The target is the HTH-type transcriptional regulator TtgR: MENLREKILEAAVRAFMRFGVNRTRMHDIASEAGVARQTVYSNYKNKNEILCVSIRHFSDQSLVAVQKEWSALETLEDKLSAYYKHSIIPSFKVITASPDARDMIGGFNAEGKAATLEAQATNITACAEMLAHYSFQGHSAEQLAEYLVLSSLGIRDHARDETQLLTLLNTQKLGLLALLT

The starting minibinder is: DDDDDDVNAPITDEELEETAREFLEENPEVAEVAASLGGKGARRYLLFLFLLAGVIIRARRRRRRR

Computed backbone of the complex, before any changes:
């Protein structure tokens, strides 16, 4: 059930911390959770799926925080600022915490890449729903949501430091505001 | 101390909590997201931050080795 799946996820994170992600095996996770290995496999295909779920939770919960704040905001300017505050800036702080942190989140294997694309799609959908409340010159809300999400992630991934991050995000914000009709 | 290969030693709960606290103090934007969440969401977000703290601790241990 949901509690068992969460219990296993929490045990997996403890094992990842104790042994490192690469050294952790599924039986270590089962031992940490106090369940049979088959119970772990009934809930998660492998440790990479468990890691991907943890990363997805980080992204998804950042978006939950954005959407809570959006419900109290009126202007597009404030809603864009809330998006940067909860989704882009915190993840920049995480990926710049160490090269190993960037590698953990980025992942070069198929599961990590798929999880990243799913998180992007979730954010694009949420941003498109938000942008649909406004009218834009020559652009659909969906087109601008793709632009907002993908280009802000590009800015996050490539900014030299926080000053450049904030400058480029402000430029994106001003560009989007200029399209309002 | 006397052992050469402490990088892979298990991380204690105290090290983990201290590192996570330091990260949140240095990065108020992350702390604000955690504070705005409730219940299960906050647990999921903080669980990931503990994973991050473990990564930071092992990276620090590597830098102390030659």
């Amino acid at each position: 059930m949901e509690n068992l799946r969460e219990k296993i996820l929490e045990a997996a994170v403890r094992a990842f911390m104790r042994f490192g992600v690469n050294r952790t095996r599924m039986h270590d996770i089962a031992s940490e959770a106090g369940v049979a290995r088959q119970t772990v496999y009934s809930n998660y295909k492998n440790k990479n799926e468990i890691l991907c779920v943890s990363i997805r939770h980080f992204s998804d919960q950042s978006l939950v925080a954005v959407q809570k704040e959006w419900s109290a905001l009126e202007t597009l300017e404030d809603k864009l600022s809330a998006y940067y505050k909860h989704s882009i800036i915190p993840s920049f702080k995480v990926i710049t915490a160490s090269p190993d942190a960037r590698d953990m989140i980025g992942g070069f294997n198929a599961e990590g890449k798929a999880a990243t694309l799913e998180a992007q799609a979730t954010n694009i959908t949420a941003c498109a729903e938000m942008l649909a409340h406004y009218s834009f010159q020559g652009h659909s809300a969906e087109q601008l949501a793709e632009y907002l999400v993908l280009s802000s992630l590009g800015i996050r991934d490539h900014a030299r430091d926080e000053t450049q991050l904030l400058t480029l995000l402000n430029t994106q914000k001003l560009g989007l505001l200029a399209l309002l009709t | 101390d006397d052992d050469d290969d402490d990088v892979n030693a298990p991380i204690t709960d105290e090290e983990l909590e201290e590192t996570a606290r330091e990260f949140l103090e240095e990065n108020p934007e992350v702390a604000e997201v955690a504070a705005s969440l409730g219940g299960k969401g906050a647990r999921r977000y903080l669980l990931f931050l503990f994973l991050l703290a473990g990564v930071i601790i092992r990276a620090r241990r590597r830098r102390r080795r030659r």

All structures and binding outcomes here are computed predictions, not measurements.

## Mutant 1

The binder's Glu29 touches target Ile89 and forms a salt bridge with Lys93, while its Tyr45 lies against target Phe58 and Gln61. Does Glu29Leu/Tyr45Ala strengthen the binder's hold?

Prediction: No, binding gets far weaker, and no reliable complex emerges. Losing a charge pair and an aromatic contact together may be too costly. The starting design remains the parent sequence.

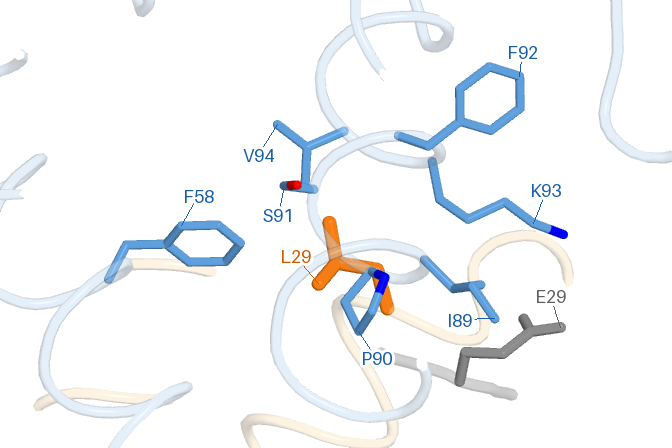
Glu29Leu overlaid on the parent pose near target Ile89 and Lys93, with the old side chain gray, the new one orange and target residues blue. Only one of the repeated predictions is pictured each time, with dashes for its possible hydrogen bonds; the discussion ignores those that don't recur across predictions.

## Mutant 2

Binder Phe48 sits among target Ile55, Phe58, Val94, Met104 and Ile105; binder Ala59 grazes target Ser98 and Asp100. True or false: Phe48Asp/Ala59Tyr makes a weaker binder.

Prediction: True, much weaker, with no dependable binding position. Burying aspartate's charge in a hydrophobic patch is a likely cause, though the tyrosine could contribute.

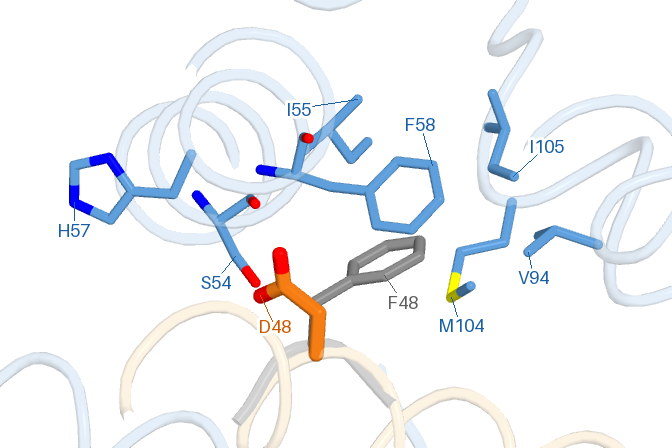
Phe48Asp overlaid on the parent pose among target Ile55, Phe58 and Met104.

## Mutant 3

Binder Asn8 touches target Arg23, and binder Arg44 pairs with target Glu6 and hydrogen-bonds to His57. Would you expect Asn8Tyr/Arg44Tyr to help engagement?

Prediction: No, it should hinder it greatly. Tyr8 still meets target Arg23, while Tyr44 hydrogen-bonds to target Glu6 and touches Leu9 and His57. These contacts do not explain so large a loss.

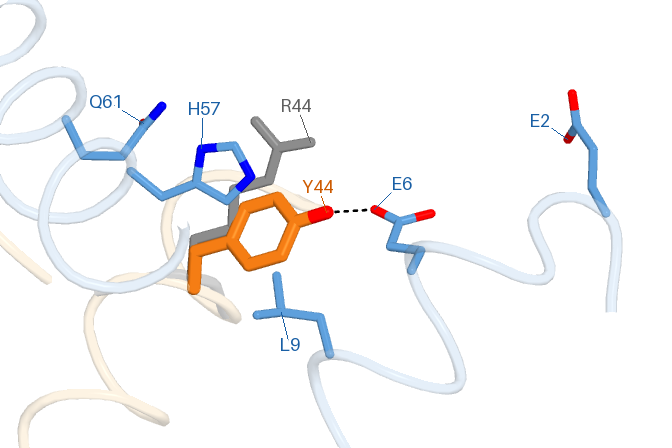
Arg44Tyr beside target Glu6, Leu9 and His57.

## Mutant 4

Ile11, in a binder loop, brushes target Met17 and Arg18, and binder Glu29 pairs with target Lys93. Does the Ile11Val/Glu29Phe mutant hold on more tightly?

Prediction: Seemingly not; its grip loosens sharply. Val11 gains a backbone hydrogen bond with target Arg18, but Phe29 touches only target Lys85. Giving up the Lys93 salt bridge and Ile89 contact plausibly outweighs that gain.

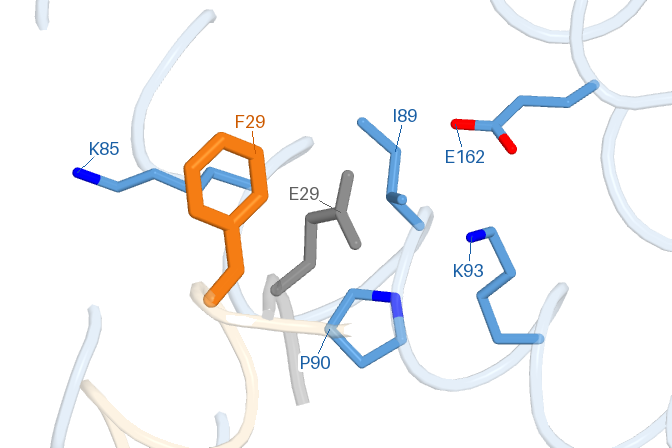
Glu29Phe near target Lys85, Ile89 and Lys93.

## Mutant 5

Binder Ala9 skims target Arg18, and binder Val30 rests on target Pro90. Consider Ala9Gly/Val30Phe. Does it raise, lower or preserve binding?

Prediction: Roughly preserves it, and the parent sequence stays. Phe30 also reaches target Phe58, Lys93 and Val94, but binder Phe23 loses Val94, so the ring may merely redistribute packing.

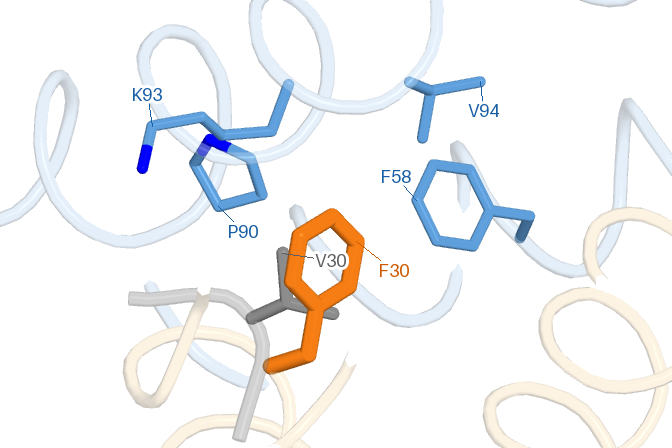
Val30Phe among target Phe58, Pro90, Lys93 and Val94.

## Mutant 6

Leu47, on the binder's last helix, contacts target Leu9, Glu10 and Val13; binder Ile11 only brushes target Met17 and Arg18. Is Ile11Val/Leu47Met a gain, a loss or neutral for binding?

Prediction: A gain, and this becomes the parent sequence. Val11 again bonds to the backbone of target Arg18, and flexible Met47 trades target Leu9 for Met17. Either a better-anchored loop or a better-fitting side chain could be responsible.

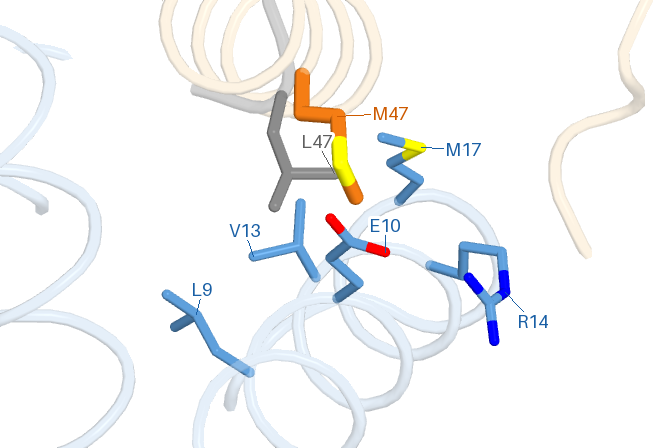
Leu47Met beside target Leu9, Glu10, Val13 and Met17.

## Mutant 7

Binder Glu26 just reaches target Lys93, while binder Arg44 pairs with target Glu6 and leans on His57. Does Glu26Lys/Arg44Trp strengthen the hold?

Prediction: No, binding gets much weaker. Trp44 meets target Leu9, Glu10 and His57, but Lys26 finds no lasting partner. A positive charge near target Lys93 may be unfavorable, although the two mutations are not separated here.

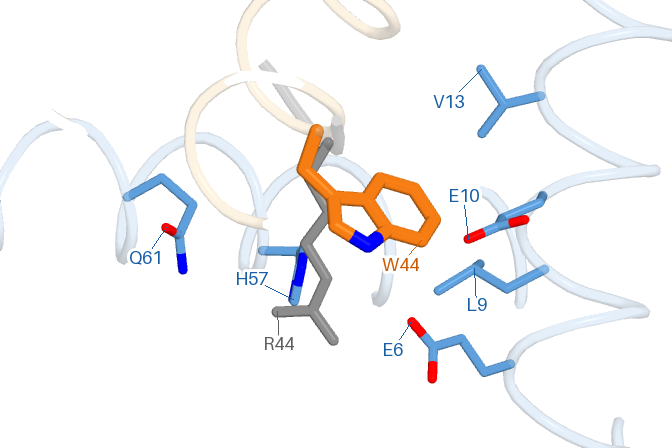
Arg44Trp near target Glu6, Leu9, Glu10 and His57.

## Mutant 8

On the binder's third helix, Glu32 forms a salt bridge with target Lys85, and both it and binder Val33 touch target His86. True or false: Glu32Ser/Val33Ala weakens binding.

Prediction: True, by a wide margin. Ser32 loses steady contact, Ala33 scarcely reaches target Ala65 and His86, and binder Glu29 loses its salt bridge. The shorter side chains probably leave this helix poorly anchored.

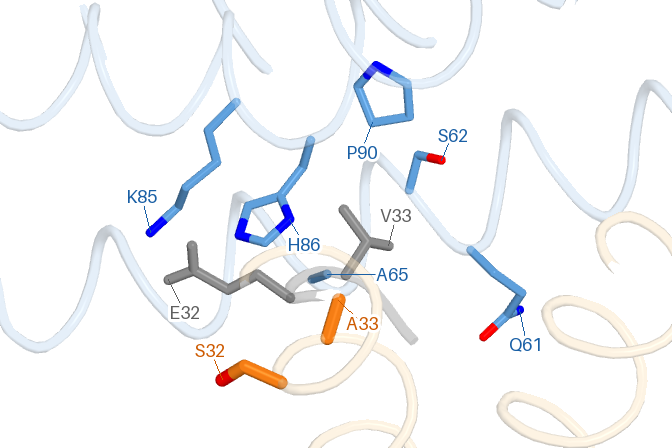
Glu32Ser/Val33Ala near target Ala65, Lys85 and His86.

## Mutant 9

Binder Arg44 and Arg62 form salt bridges with target Glu6 and Asp100, respectively. Would you expect Arg44His/Arg62Trp to help engagement?

Prediction: No, it should hinder it severely, and the binder cannot be placed with confidence. Removing charge pairs at two distant points on the last helix may unseat it.

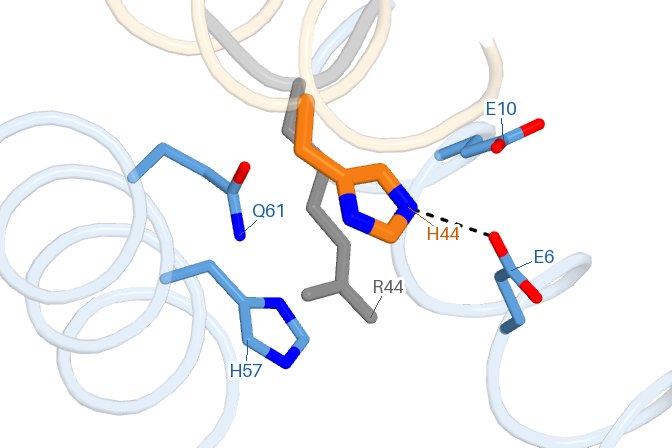
Arg44His near target Glu6 and His57.

## Mutant 10

Binder Val33 rests against target His86. Does the Val33Thr mutant hold on more tightly?

Prediction: Seemingly yes, and it becomes the parent sequence. Threonine keeps valine's branched shape and its packing, while adding a hydrogen bond to His86. That extra bond without extra bulk likely explains the gain.

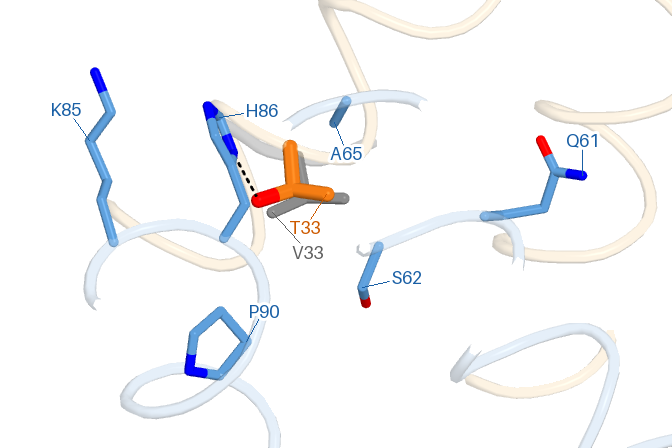
Val33Thr beside target His86.

## Mutant 11

Binder Arg43 pairs with target Glu10, and binder Phe48 fills the target's hydrophobic patch. Consider Arg43Tyr/Phe48Val. Does it raise, lower or preserve binding?

Prediction: More or less preserves it, so neither mutation is kept. Tyr43 lies against target Glu10, and Val48 retains only target Ile55 and Phe58. The patch apparently tolerates a smaller nonpolar residue, at least in this pairing.

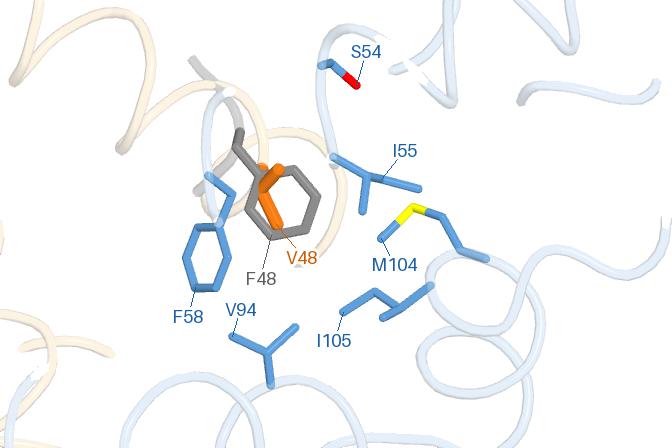
Phe48Val among target Ile55, Phe58, Met104 and Ile105.

## Mutant 12

Binder Val55 nestles against target Asp100, Ala101 and Met104. Would you label Val55Lys a gain, a loss or neutral?

Prediction: A large loss. Lys55 forms a salt bridge with target Asp103 and keeps Met104, but leaves Asp100 and Ala101. The new charge pair seemingly cannot replace valine's compact fit.

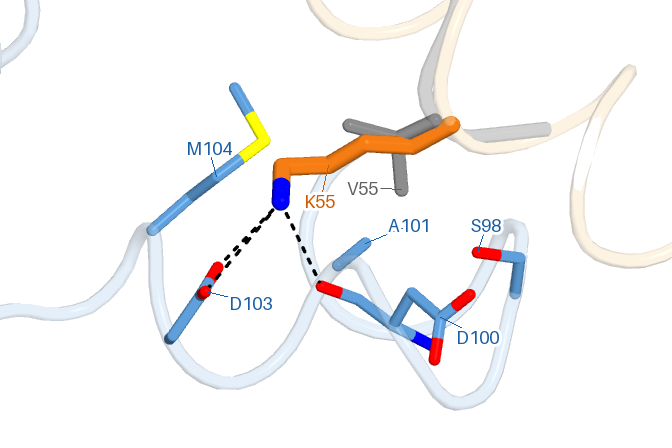
Val55Lys near target Asp100, Ala101, Asp103 and Met104.

## Mutant 13

Binder Arg44 still meets target Glu6 and His57, and binder Leu52 touches target Val94. Does Arg44Trp/Leu52Val strengthen the hold?

Prediction: Yes, it strengthens binding, and both mutations join the parent sequence. Trp44 spreads over target Glu6, Leu9, Glu10 and His57, binder Lys40 takes over the Glu6 salt bridge, and Val52 keeps target Val94. The broad ring may help, but it also appears in the much poorer mutant 7, so the accompanying mutations seem to matter.

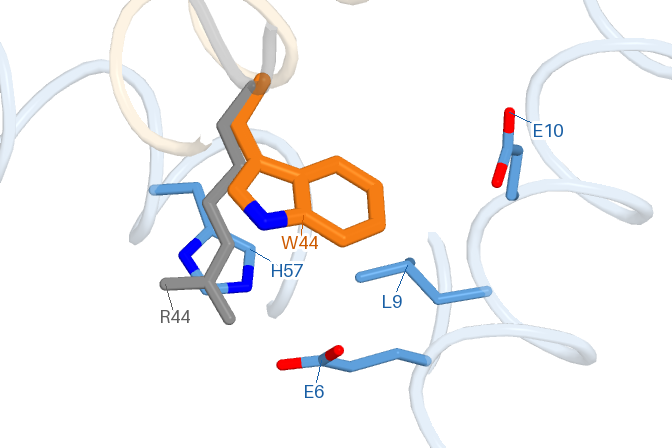
Arg44Trp among target Glu6, Leu9, Glu10 and His57.

## Mutant 14

Binder Trp44 now covers target Glu6, Leu9, Glu10 and His57, and its neighbor Tyr45 touches target Phe58 and Gln61. True or false: Trp44Asn/Tyr45Trp makes a weaker binder.

Prediction: True, far weaker. Asn44 only grazes target Glu6 and Gln61, while Trp45 contacts target Phe58, Ser62 and Pro90. Lost packing at position 44 is a plausible cause, though added bulk at 45 may also hurt.

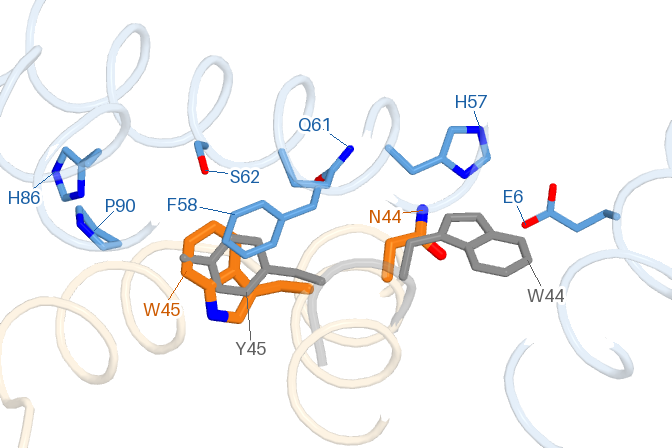
Trp44Asn/Tyr45Trp near target Glu6, His57, Phe58 and Pro90.

## Mutant 15

Binder Asn8 lies against target Arg23, and binder Leu49 makes only glancing contact with target Phe58. Would you expect Asn8Gln/Leu49Lys to help engagement?

Prediction: No, it should hinder it badly, leaving no trustworthy bound arrangement. Lysine may bring charge into nonpolar surroundings, but the parent's sparse contacts here cannot settle the cause.

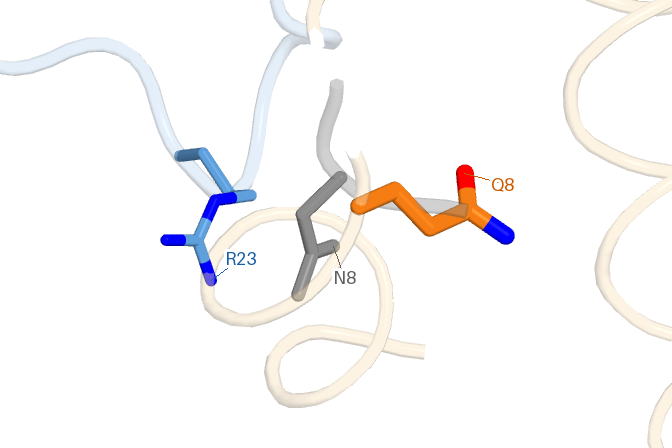
Asn8Gln overlaid on the parent pose beside target Arg23.

## Mutant 16

Binder Pro10 touches target Phe19, while binder Glu29 lies along target Lys85, Ile89 and Pro90 and pairs with Lys93. Does the Pro10Trp/Glu29Asp mutant hold on more tightly?

Prediction: Seemingly not; its grip loosens. Trp10 keeps target Phe19, and Asp29 keeps the salt bridge but loses target Lys85 and Pro90. Aspartate's shorter reach or the loss of proline's stiffness could account for this.

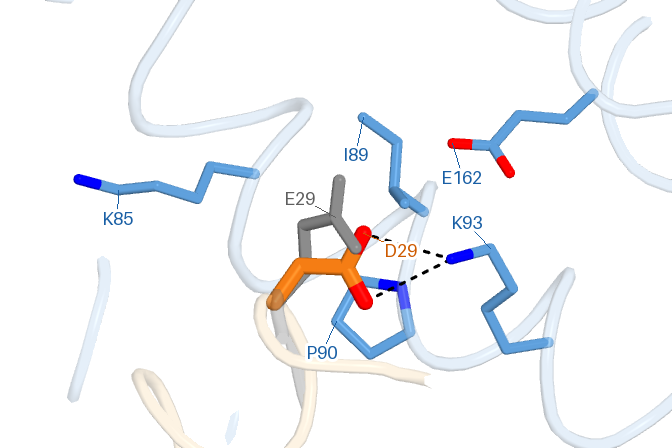
Glu29Asp near target Lys85, Ile89, Pro90 and Lys93.

## Mutant 17

Binder Phe48 contacts target Ile55, Phe58, Met104 and Ile105. Consider Phe48Trp. Does it raise, lower or preserve binding?

Prediction: Lowers it greatly. Trp48 keeps those partners and adds target Ser54, so the contacts alone do not explain the drop. The larger ring may crowd the patch.

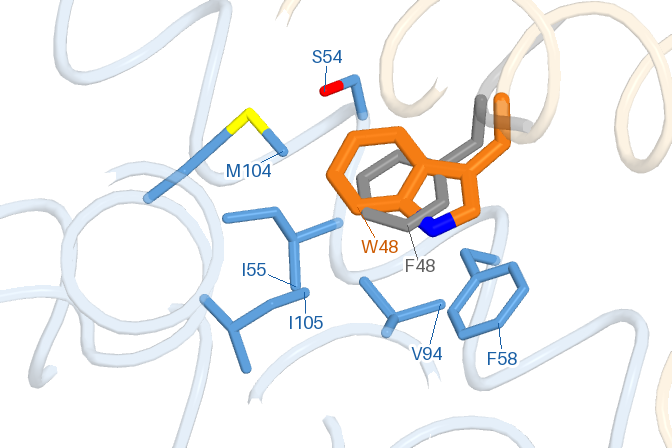
Phe48Trp among target Ser54, Ile55, Phe58, Met104 and Ile105.

## What the target wants

The best design is mutant 13, which carries Ile11Val/Val33Thr/Arg44Trp/Leu47Met/Leu52Val and is predicted to bind far better than the start: DDDDDDVNAPVTDEELEETAREFLEENPEVAETAASLGGKGARWYLMFLFLVAGVIIRARRRRRRR

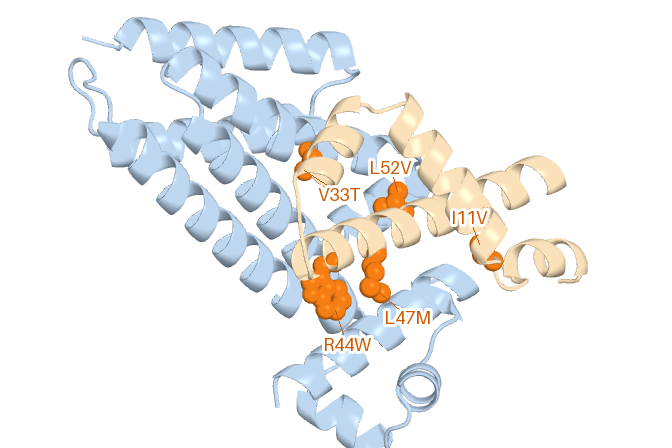
The final complex, with the target pale blue, the binder pale orange and side chains that differ from the start as orange spheres.

The predictions favor a well-fitted nonpolar face on the binder's last helix: phenylalanine at 48 against target Ile55, Phe58 and Met104, and compact valine at 55. Valine may also serve at 48. Binder Trp44 with Val52, and Met47 with loop residue Val11, are supported only as pairs.

On the binder's third helix, they favor threonine at 33 for its hydrogen bond to target His86, and glutamates at 29 and 32 facing target Lys93 and Lys85. Binder Tyr45 and Arg62 also seem worth keeping, though the evidence for them, as for the glutamates, comes from double mutants.

The clearest things to avoid are tryptophan at 48 and lysine at 55. Paired mutations also caution against charge at 48 or 49, lysine at 26, and shorter side chains at 32 and 33.